The target is the galactitol-specific EIIB component of a bacterial phosphotransferase system, which couples sugar uptake to phosphorylation.

Target sequence: MKRKIIVACGGAVATSTMAAEEIKELCQNHNIPVELIQCRVNEIETYMDGVHLICTTAKVDRSFGDIPLVHGMPFISGIGIEALQNKILTILQG

Its site combines a helix bearing several glutamates with a largely hydrophobic stretch of helix and loop. The binder, a 74-residue minibinder, meets this surface with its first and third helices.

Starting binder sequence: SILEIFRRQIPGIMPVVLEHTGISEEVFNRIAEIARKRFLESVKRVGEENYQIPLKDMRRNVKNLIRSYVERNQ

Folding the sequences together gives this model.
């Protein structure tokens, strides 16, 4: 089953690009078929229908229904990246 | 240009890193300068038409340098 994931930034497209690349590699390494949607945080509601995971690289102070949300800053800084990867795998495979 | 491609990456990454890690702007700029030098050297090795490989490596290098610095100073 192909998973849909939103990767959203606050305006710094380089950050959502970095997070998307990391998520794509993670999913490929675990044989998880994925479709990535890159957008801005203020556009998430436009694309969220049928989405399995939202990853943000900017602060978000609201929720998006029951869709799990992870904070992707570790993909940018390298700090805590393994824990974030494990959390994402649990969400996508659980 | 290759240099412009590199320059466009840094302003977007810096605020996220500073807020997430608490490192100073001075430390980040030192790391970015190391990454700039490595990026340009890698472009010379693989050719400008293959710049996406050095660009991906540059992002990885910045991430690794930040992690190494934070781990040494904890």
């Amino acid at each position: 089953m192909k998973r849909k994931i939103i990767v959203a930034c606050g305006g710094a497209v380089a950050t959502s690009t970095m997070a998307a690349e990391e998520i794509k590699e993670l999913c490929q390494n675990h044989n998880i078929p994925v479709e990535l949607i890159q957008c801005r945080v203020n556009e998430i509601e436009t694309y969220m229908d049928g989405v399995h995971l939202i990853c943000t690289t900017a602060k978000v102070d609201r929720s998006f229904g029951d869709i799990p949300l992870v904070h992707g800053m570790p993909f940018i800084s390298g700090i805590g990246i393994e824990a974030l990867q494990n959390k994402i795998l649990t969400i996508l495979q659980g | 240009s290759i240099l412009e491609i590199f320059r466009r990456q840094i302003p977007g990454i810096m605020p996220v890193v500073l807020e997430h890690t608490g490192i100073s702007e001075e430390v980040f700029n030192r790391i970015a300068e190391i990454a700039r030098k490595r990026f340009l050297e890698s472009v010379k090795r693989v050719g400008e038409e293959n710049y996406q490989i050095p660009l991906k490596d540059m992002r990885r290098n910045v991430k690794n340098l930040i992690r190494s610095y934070v781990e040494r100073n904890q």

From helix 1, binder Ile13 rests against target Met18, and Val16 against target Thr15, Met73 and Ile76, while His20 hydrogen-bonds to target Ser77. From helix 3, Arg59 and Lys63 form salt bridges with target Glu21 and Glu22, respectively. Farther along, Ile66 touches target Ser77, and Arg67 and Val70 lie against target Ile79. All structures and binding effects here are model predictions, and experiments might show otherwise.

In round 1, H20W is predicted to weaken binding greatly. Besides bonding to target Ser77, binder His20 nestles among target Met73, Pro74 and Ile79, whereas the tryptophan variant has no reliable placement. The larger ring probably cannot fit this space and keep the hydrogen bond. The starting sequence remains the working design.

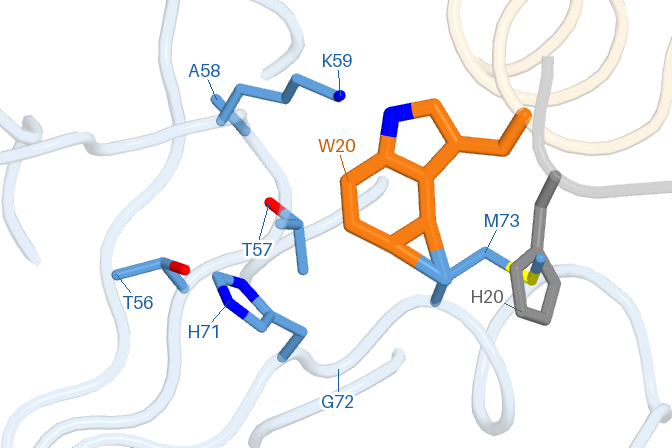
H20W is shown with the old side chain gray, the new one orange, and target residues, including Thr57, Lys59 and Met73, blue. Here and below, any dashes link polar atoms that lie close in one sampled model; a bond that most other predictions lack is treated as absent in the text.

Under K63L, in round 2, predicted affinity falls sharply. Binder Lys63 pairs with target Glu22 and lies against target Gly78. Leucine is shorter and uncharged, so loss of the salt bridge is a likely cause, although the variant's position is too uncertain to confirm it.

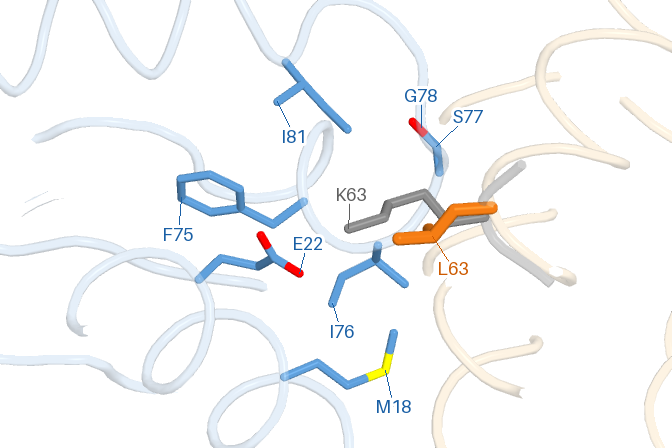
K63L is shown with target residues including Glu22, Ile76 and Gly78.

Carrying K56F, the modelled complex of round 3 appears far more stable than that of the working design. Binder Lys56, in helix 3, has no lasting contact with the target, but Phe56 lies against target Glu21, presumably along its hydrocarbon portion. Elsewhere, binder Gln9 now reaches target Ala14, Arg59 touches target Thr17, and Arg60 forms a salt bridge with target Glu25. The ring may thus help seat both helices. K56F is carried forward.

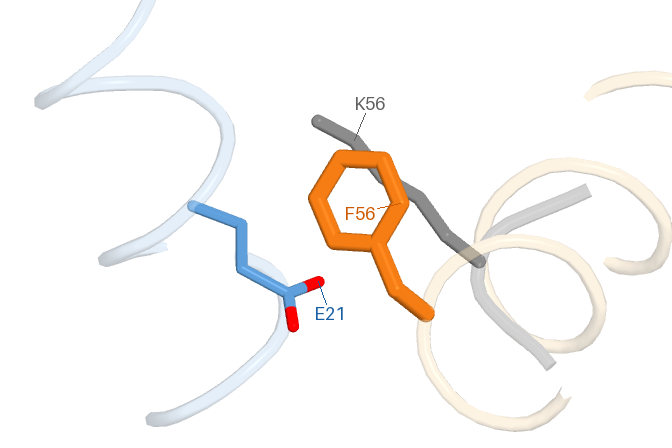
K56F is shown with target Glu21.

Relative to this new working design, H20I in round 4 is predicted to disfavor complex formation strongly, and no dependable binding mode emerges. Isoleucine might suit the nonpolar surroundings of binder His20, but its side chain cannot hydrogen-bond to target Ser77. Hydrophobicity alone seems insufficient here.

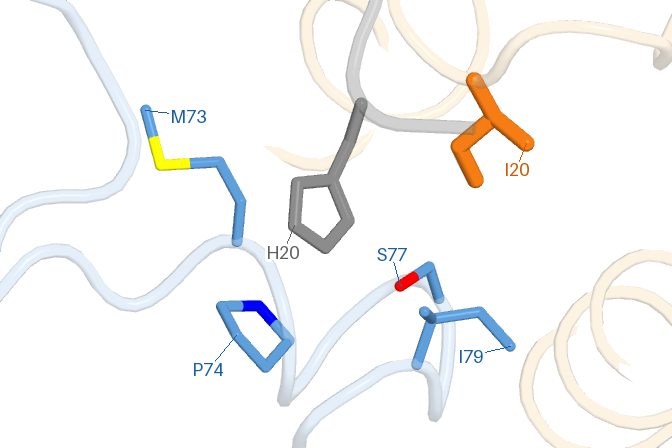
H20I is laid onto the earlier design's pose, with target Met73, Pro74, Ser77 and Ile79.

In round 5, the expected effect of F56Q on affinity is highly detrimental. Binder Phe56 leans on target Glu21, and with glutamine in its place the binder cannot be positioned with confidence. Since lysine also does much worse, the position appears to prefer a broad, nonpolar ring to a flexible, polar chain.

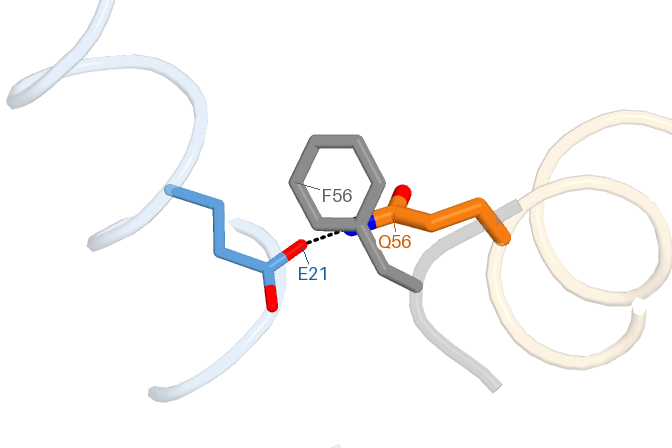
F56Q is shown with target Glu21.

The prediction for round 6 is that R67M weakens binding severely. In the working design, binder Arg67 runs along target Gly78 and Ile79 and ends in a salt bridge with target Glu82. The variant's placement is unresolved, but methionine plausibly mimics the arginine stem while lacking its charged tip.

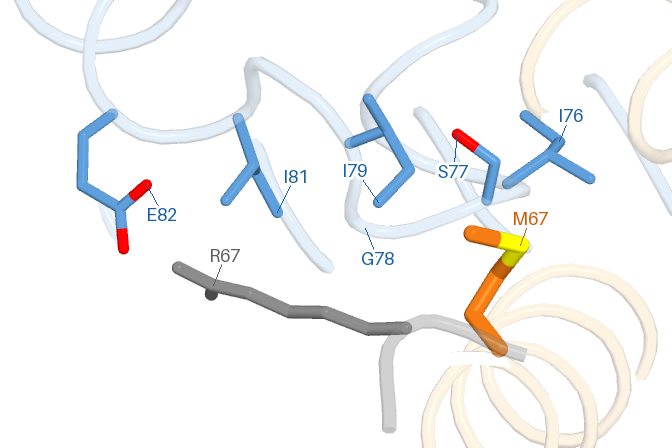
R67M is laid onto the earlier design's pose, with target residues including Gly78, Ile79 and Glu82.

Under V16I, in round 7, computed affinity goes down. Binder Ile16 touches target Thr15, Met73 and Ile76 just as valine does, but binder Lys63 loses contact with target Ile76. The extra carbon may crowd an already filled spot and shift the neighboring helix, so valine stays.

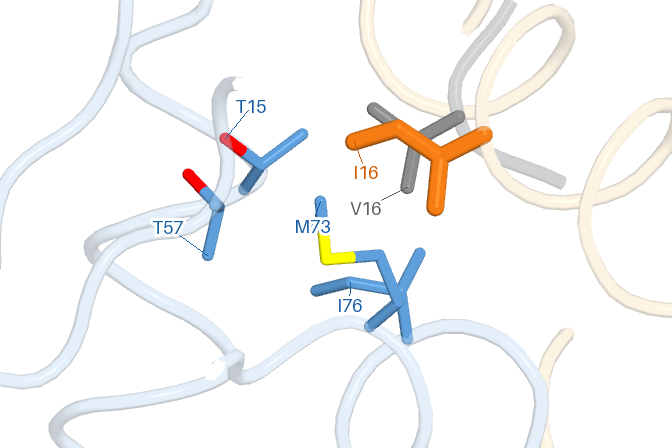
V16I is shown with target Thr15, Thr57, Met73 and Ile76.

With R59K, the modelled complex of round 8 appears far less stable than that of the working design. Binder Lys59 keeps the salt bridge to target Glu21 and the contact with target Met18, but loses arginine's close fit against target Thr17 and Glu21. Binder Gln9, Phe56 and Arg67 also part from target Ala14, Glu21 and Gly78, respectively, although Ile13 gains target Thr15 and Ile76. Charge is conserved, so arginine's reach and flat guanidinium group are probably what is missed.

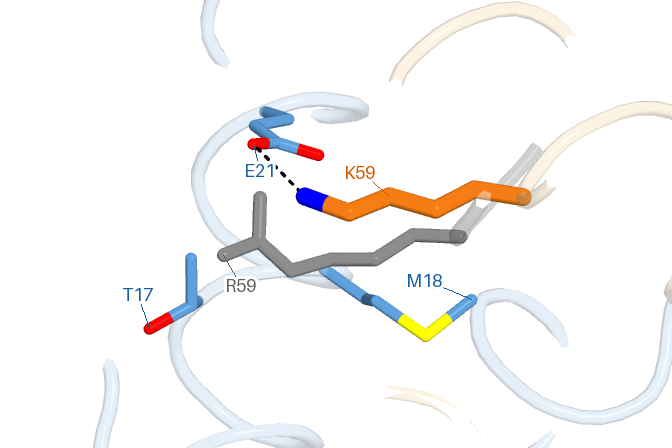
R59K is shown with target Thr17, Met18 and Glu21.

In round 9, H20D is predicted to disfavor complex formation heavily, leaving no well-defined binding mode. Aspartate can accept hydrogen bonds, but it is short and would bring a negative charge beside target Met73, Pro74 and Ile79. Together with tryptophan and isoleucine, it suggests that binder His20 offers a particular combination of size and polarity.

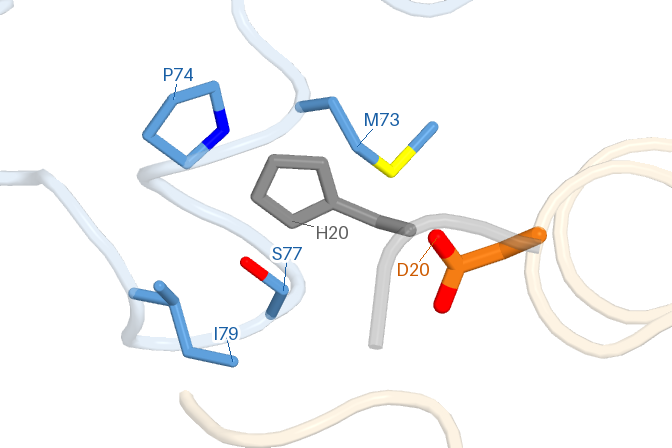
H20D is shown with target Met73, Pro74, Ser77 and Ile79.

The computed effect of Q9G on affinity, in round 10, is strongly detrimental. Binder Gln9 touches target Ala14, while the glycine variant finds no clear place on the target. Glycine removes the contacting side chain and may also loosen helix 1, and these effects cannot be separated here.

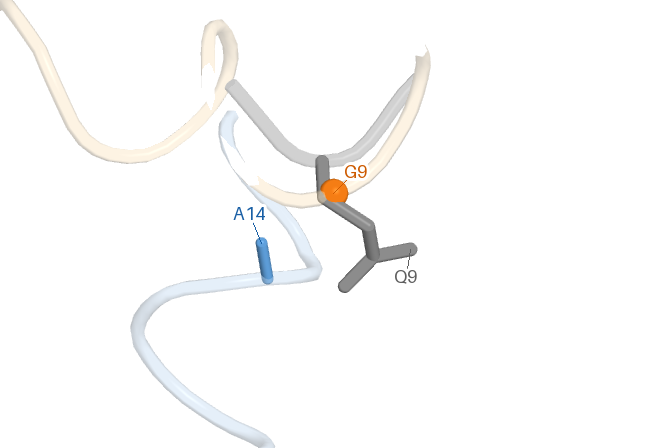
Q9G is shown with target Ala14.

In round 11, R67G is expected to weaken binding greatly. Binder Gly67 only grazes target Ser77, Gly78 and Ile79, and the salt bridge to target Glu82 is gone. Binder Val17, His20 and Lys63 gain contacts with target Ile76, Ser77 and Ile81, respectively, while Gln9, Arg59 and Lys63 lose theirs with target Ala14, Thr17 and Ile76. The rearrangement apparently cannot make up for the missing arginine.

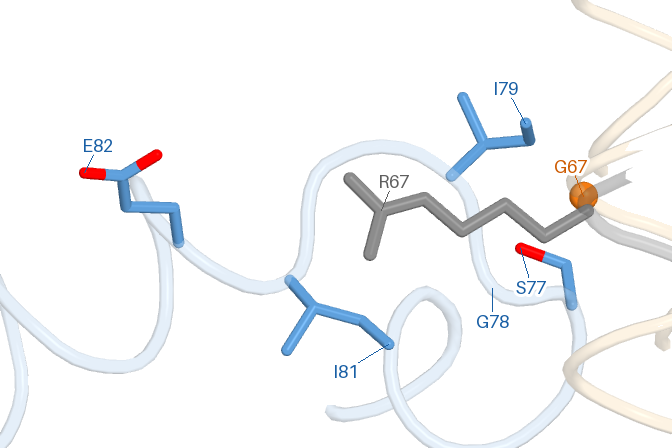
R67G is shown with target Ser77, Gly78, Ile79, Ile81 and Glu82.

Under R67N, in round 12, predicted affinity drops steeply, and the binder's orientation is uncertain. Asparagine is polar but short and neutral. Like methionine and glycine, it cannot form a salt bridge with target Glu82, which points to a need for a long, positive side chain.

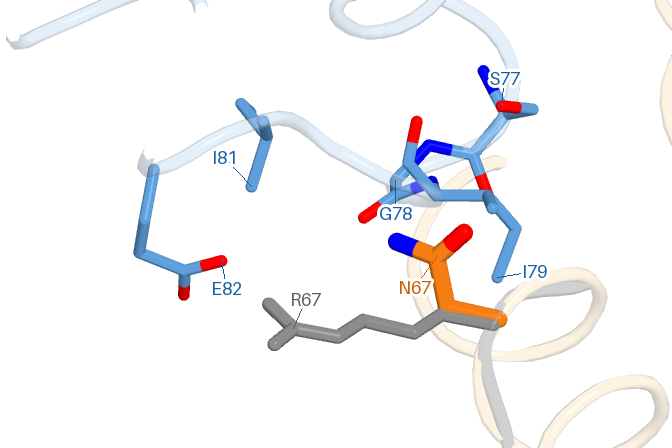
R67N is laid onto the earlier design's pose, with target residues including Gly78, Ile79 and Glu82.

Carrying I66T, the modelled complex of round 13 appears far more stable than that of the working design. Both side chains rest against target Ser77 from helix 3, so the contacts do not explain the gain. A smaller, more polar residue may be a better neighbor for serine, although no new hydrogen bond is seen. I66T joins K56F in the working design.

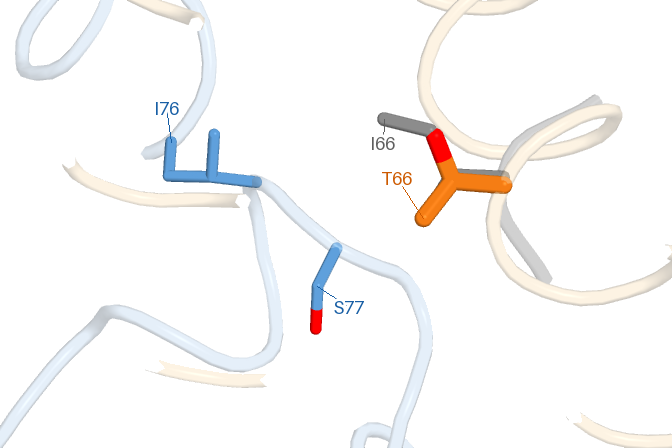
I66T is shown with target Ile76 and Ser77.

Relative to that design, R60H in round 14 is predicted to disfavor complex formation strongly. Binder Arg60 pairs with target Glu25, whereas the shorter, mostly neutral histidine merely brushes target Glu21 and Glu22. Binder Glu19 also loses its salt bridge to target Lys59, and binder Gln9 and Lys63 separate from target Ala14 and Ile76, respectively. Losing this charged anchor seems to unsettle both helices.

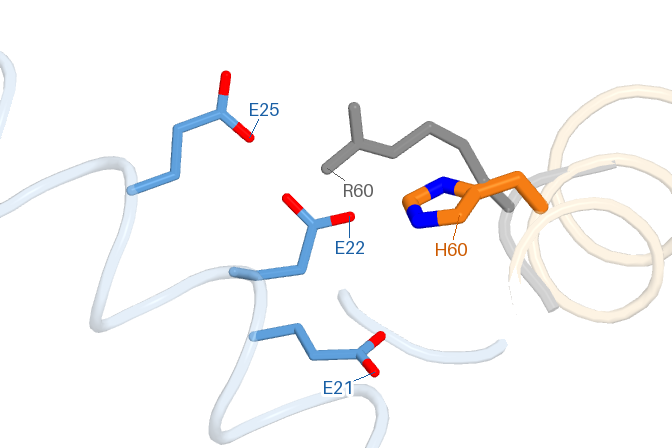
R60H is shown with target Glu21, Glu22 and Glu25.

In round 15, the expected effect of P11K on affinity is beneficial. Neither proline nor lysine at binder position 11 keeps contact with the target, so any explanation is indirect. Proline lacks the backbone hydrogen needed for helical bonding, and replacing it may steady helix 1. P11K is carried forward.

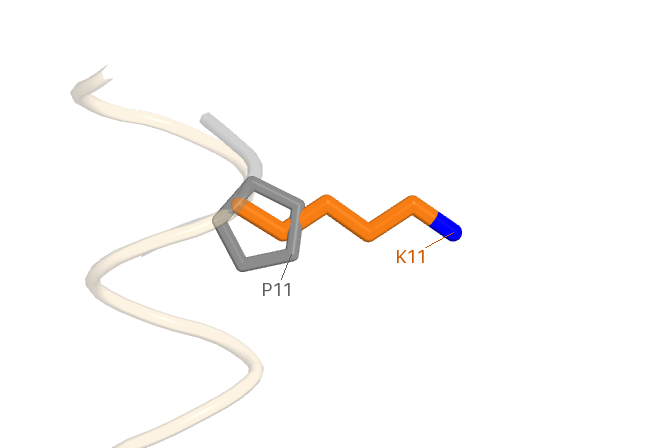
P11K is shown, with no target residue near enough to be drawn.

The prediction for round 16 is that T21F weakens binding severely. Binder Thr21, in helix 1, makes only glancing contact with target Ser77 and Ile79, and the variant cannot be placed reliably. There may be no room for a ring, either against the target loop or within the binder itself.

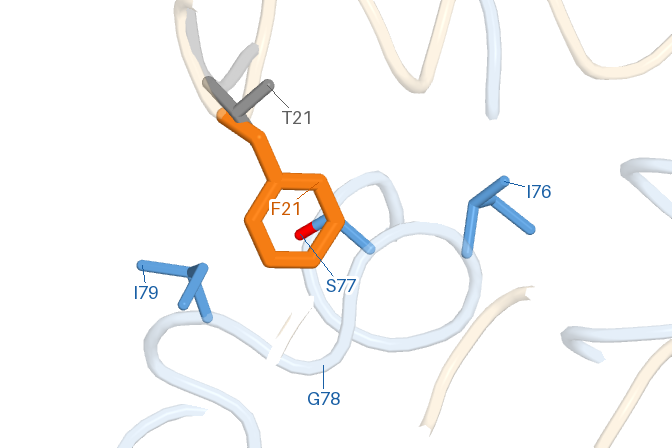
T21F is laid onto the earlier design's pose, with target Ile76, Ser77, Gly78 and Ile79.

Under K63R, in round 17, computed affinity holds about steady. Binder Arg63 reproduces lysine's salt bridge with target Glu22 and its contacts with target Ile76 and Gly78. Set beside the leucine result, this suggests that either long, positive side chain will serve. The working design keeps lysine.

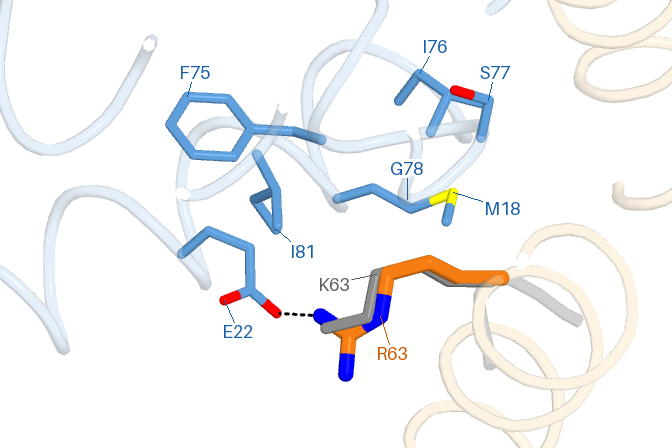
K63R is shown with target residues including Glu22, Ile76 and Gly78.

The best design overall is P11K/K56F/I66T. It is predicted to bind far better than the starting sequence, and its interface is modelled with confidence.

Final binder sequence: SILEIFRRQIKGIMPVVLEHTGISEEVFNRIAEIARKRFLESVKRVGEENYQIPLFDMRRNVKNLTRSYVERNQ

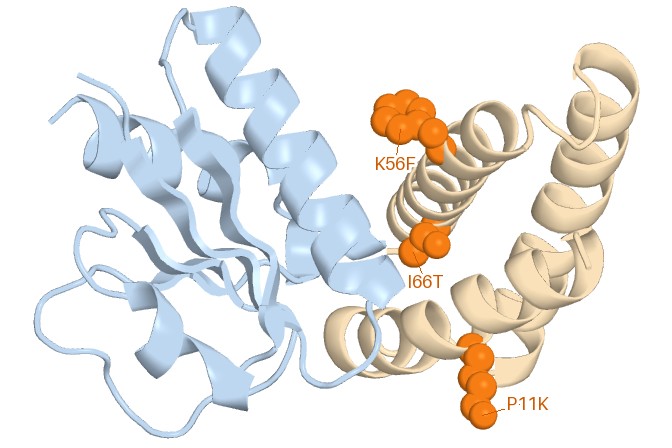
The final complex is shown with the target pale blue, the binder pale orange, and the side chains changed by P11K/K56F/I66T as orange spheres.

The predictions favor a binder whose third helix answers the target's glutamates with long, positive side chains: Arg59 for target Glu21, Arg60 for target Glu22 and Glu25, lysine or arginine at position 63 for target Glu22, and Arg67 for target Glu82. On the same helix they favor phenylalanine at 56 and threonine at 66, with Val70, which is never varied, resting against target Ile79.

On helix 1, the favored arrangement sets Ile13, Val16 and Val17 against the nonpolar surface around target Met18, Met73 and Ile76. His20 bonds to target Ser77, Gln9 meets target Ala14, and Glu19 pairs with target Lys59, while lysine is preferred to proline at binder position 11, outside the interface. The predictions argue against neutralizing the positive interface residues of helix 3, exchanging Arg59 for lysine, replacing His20, placing glycine at binder position 9 or 67, or adding bulk at binder position 16 or 21.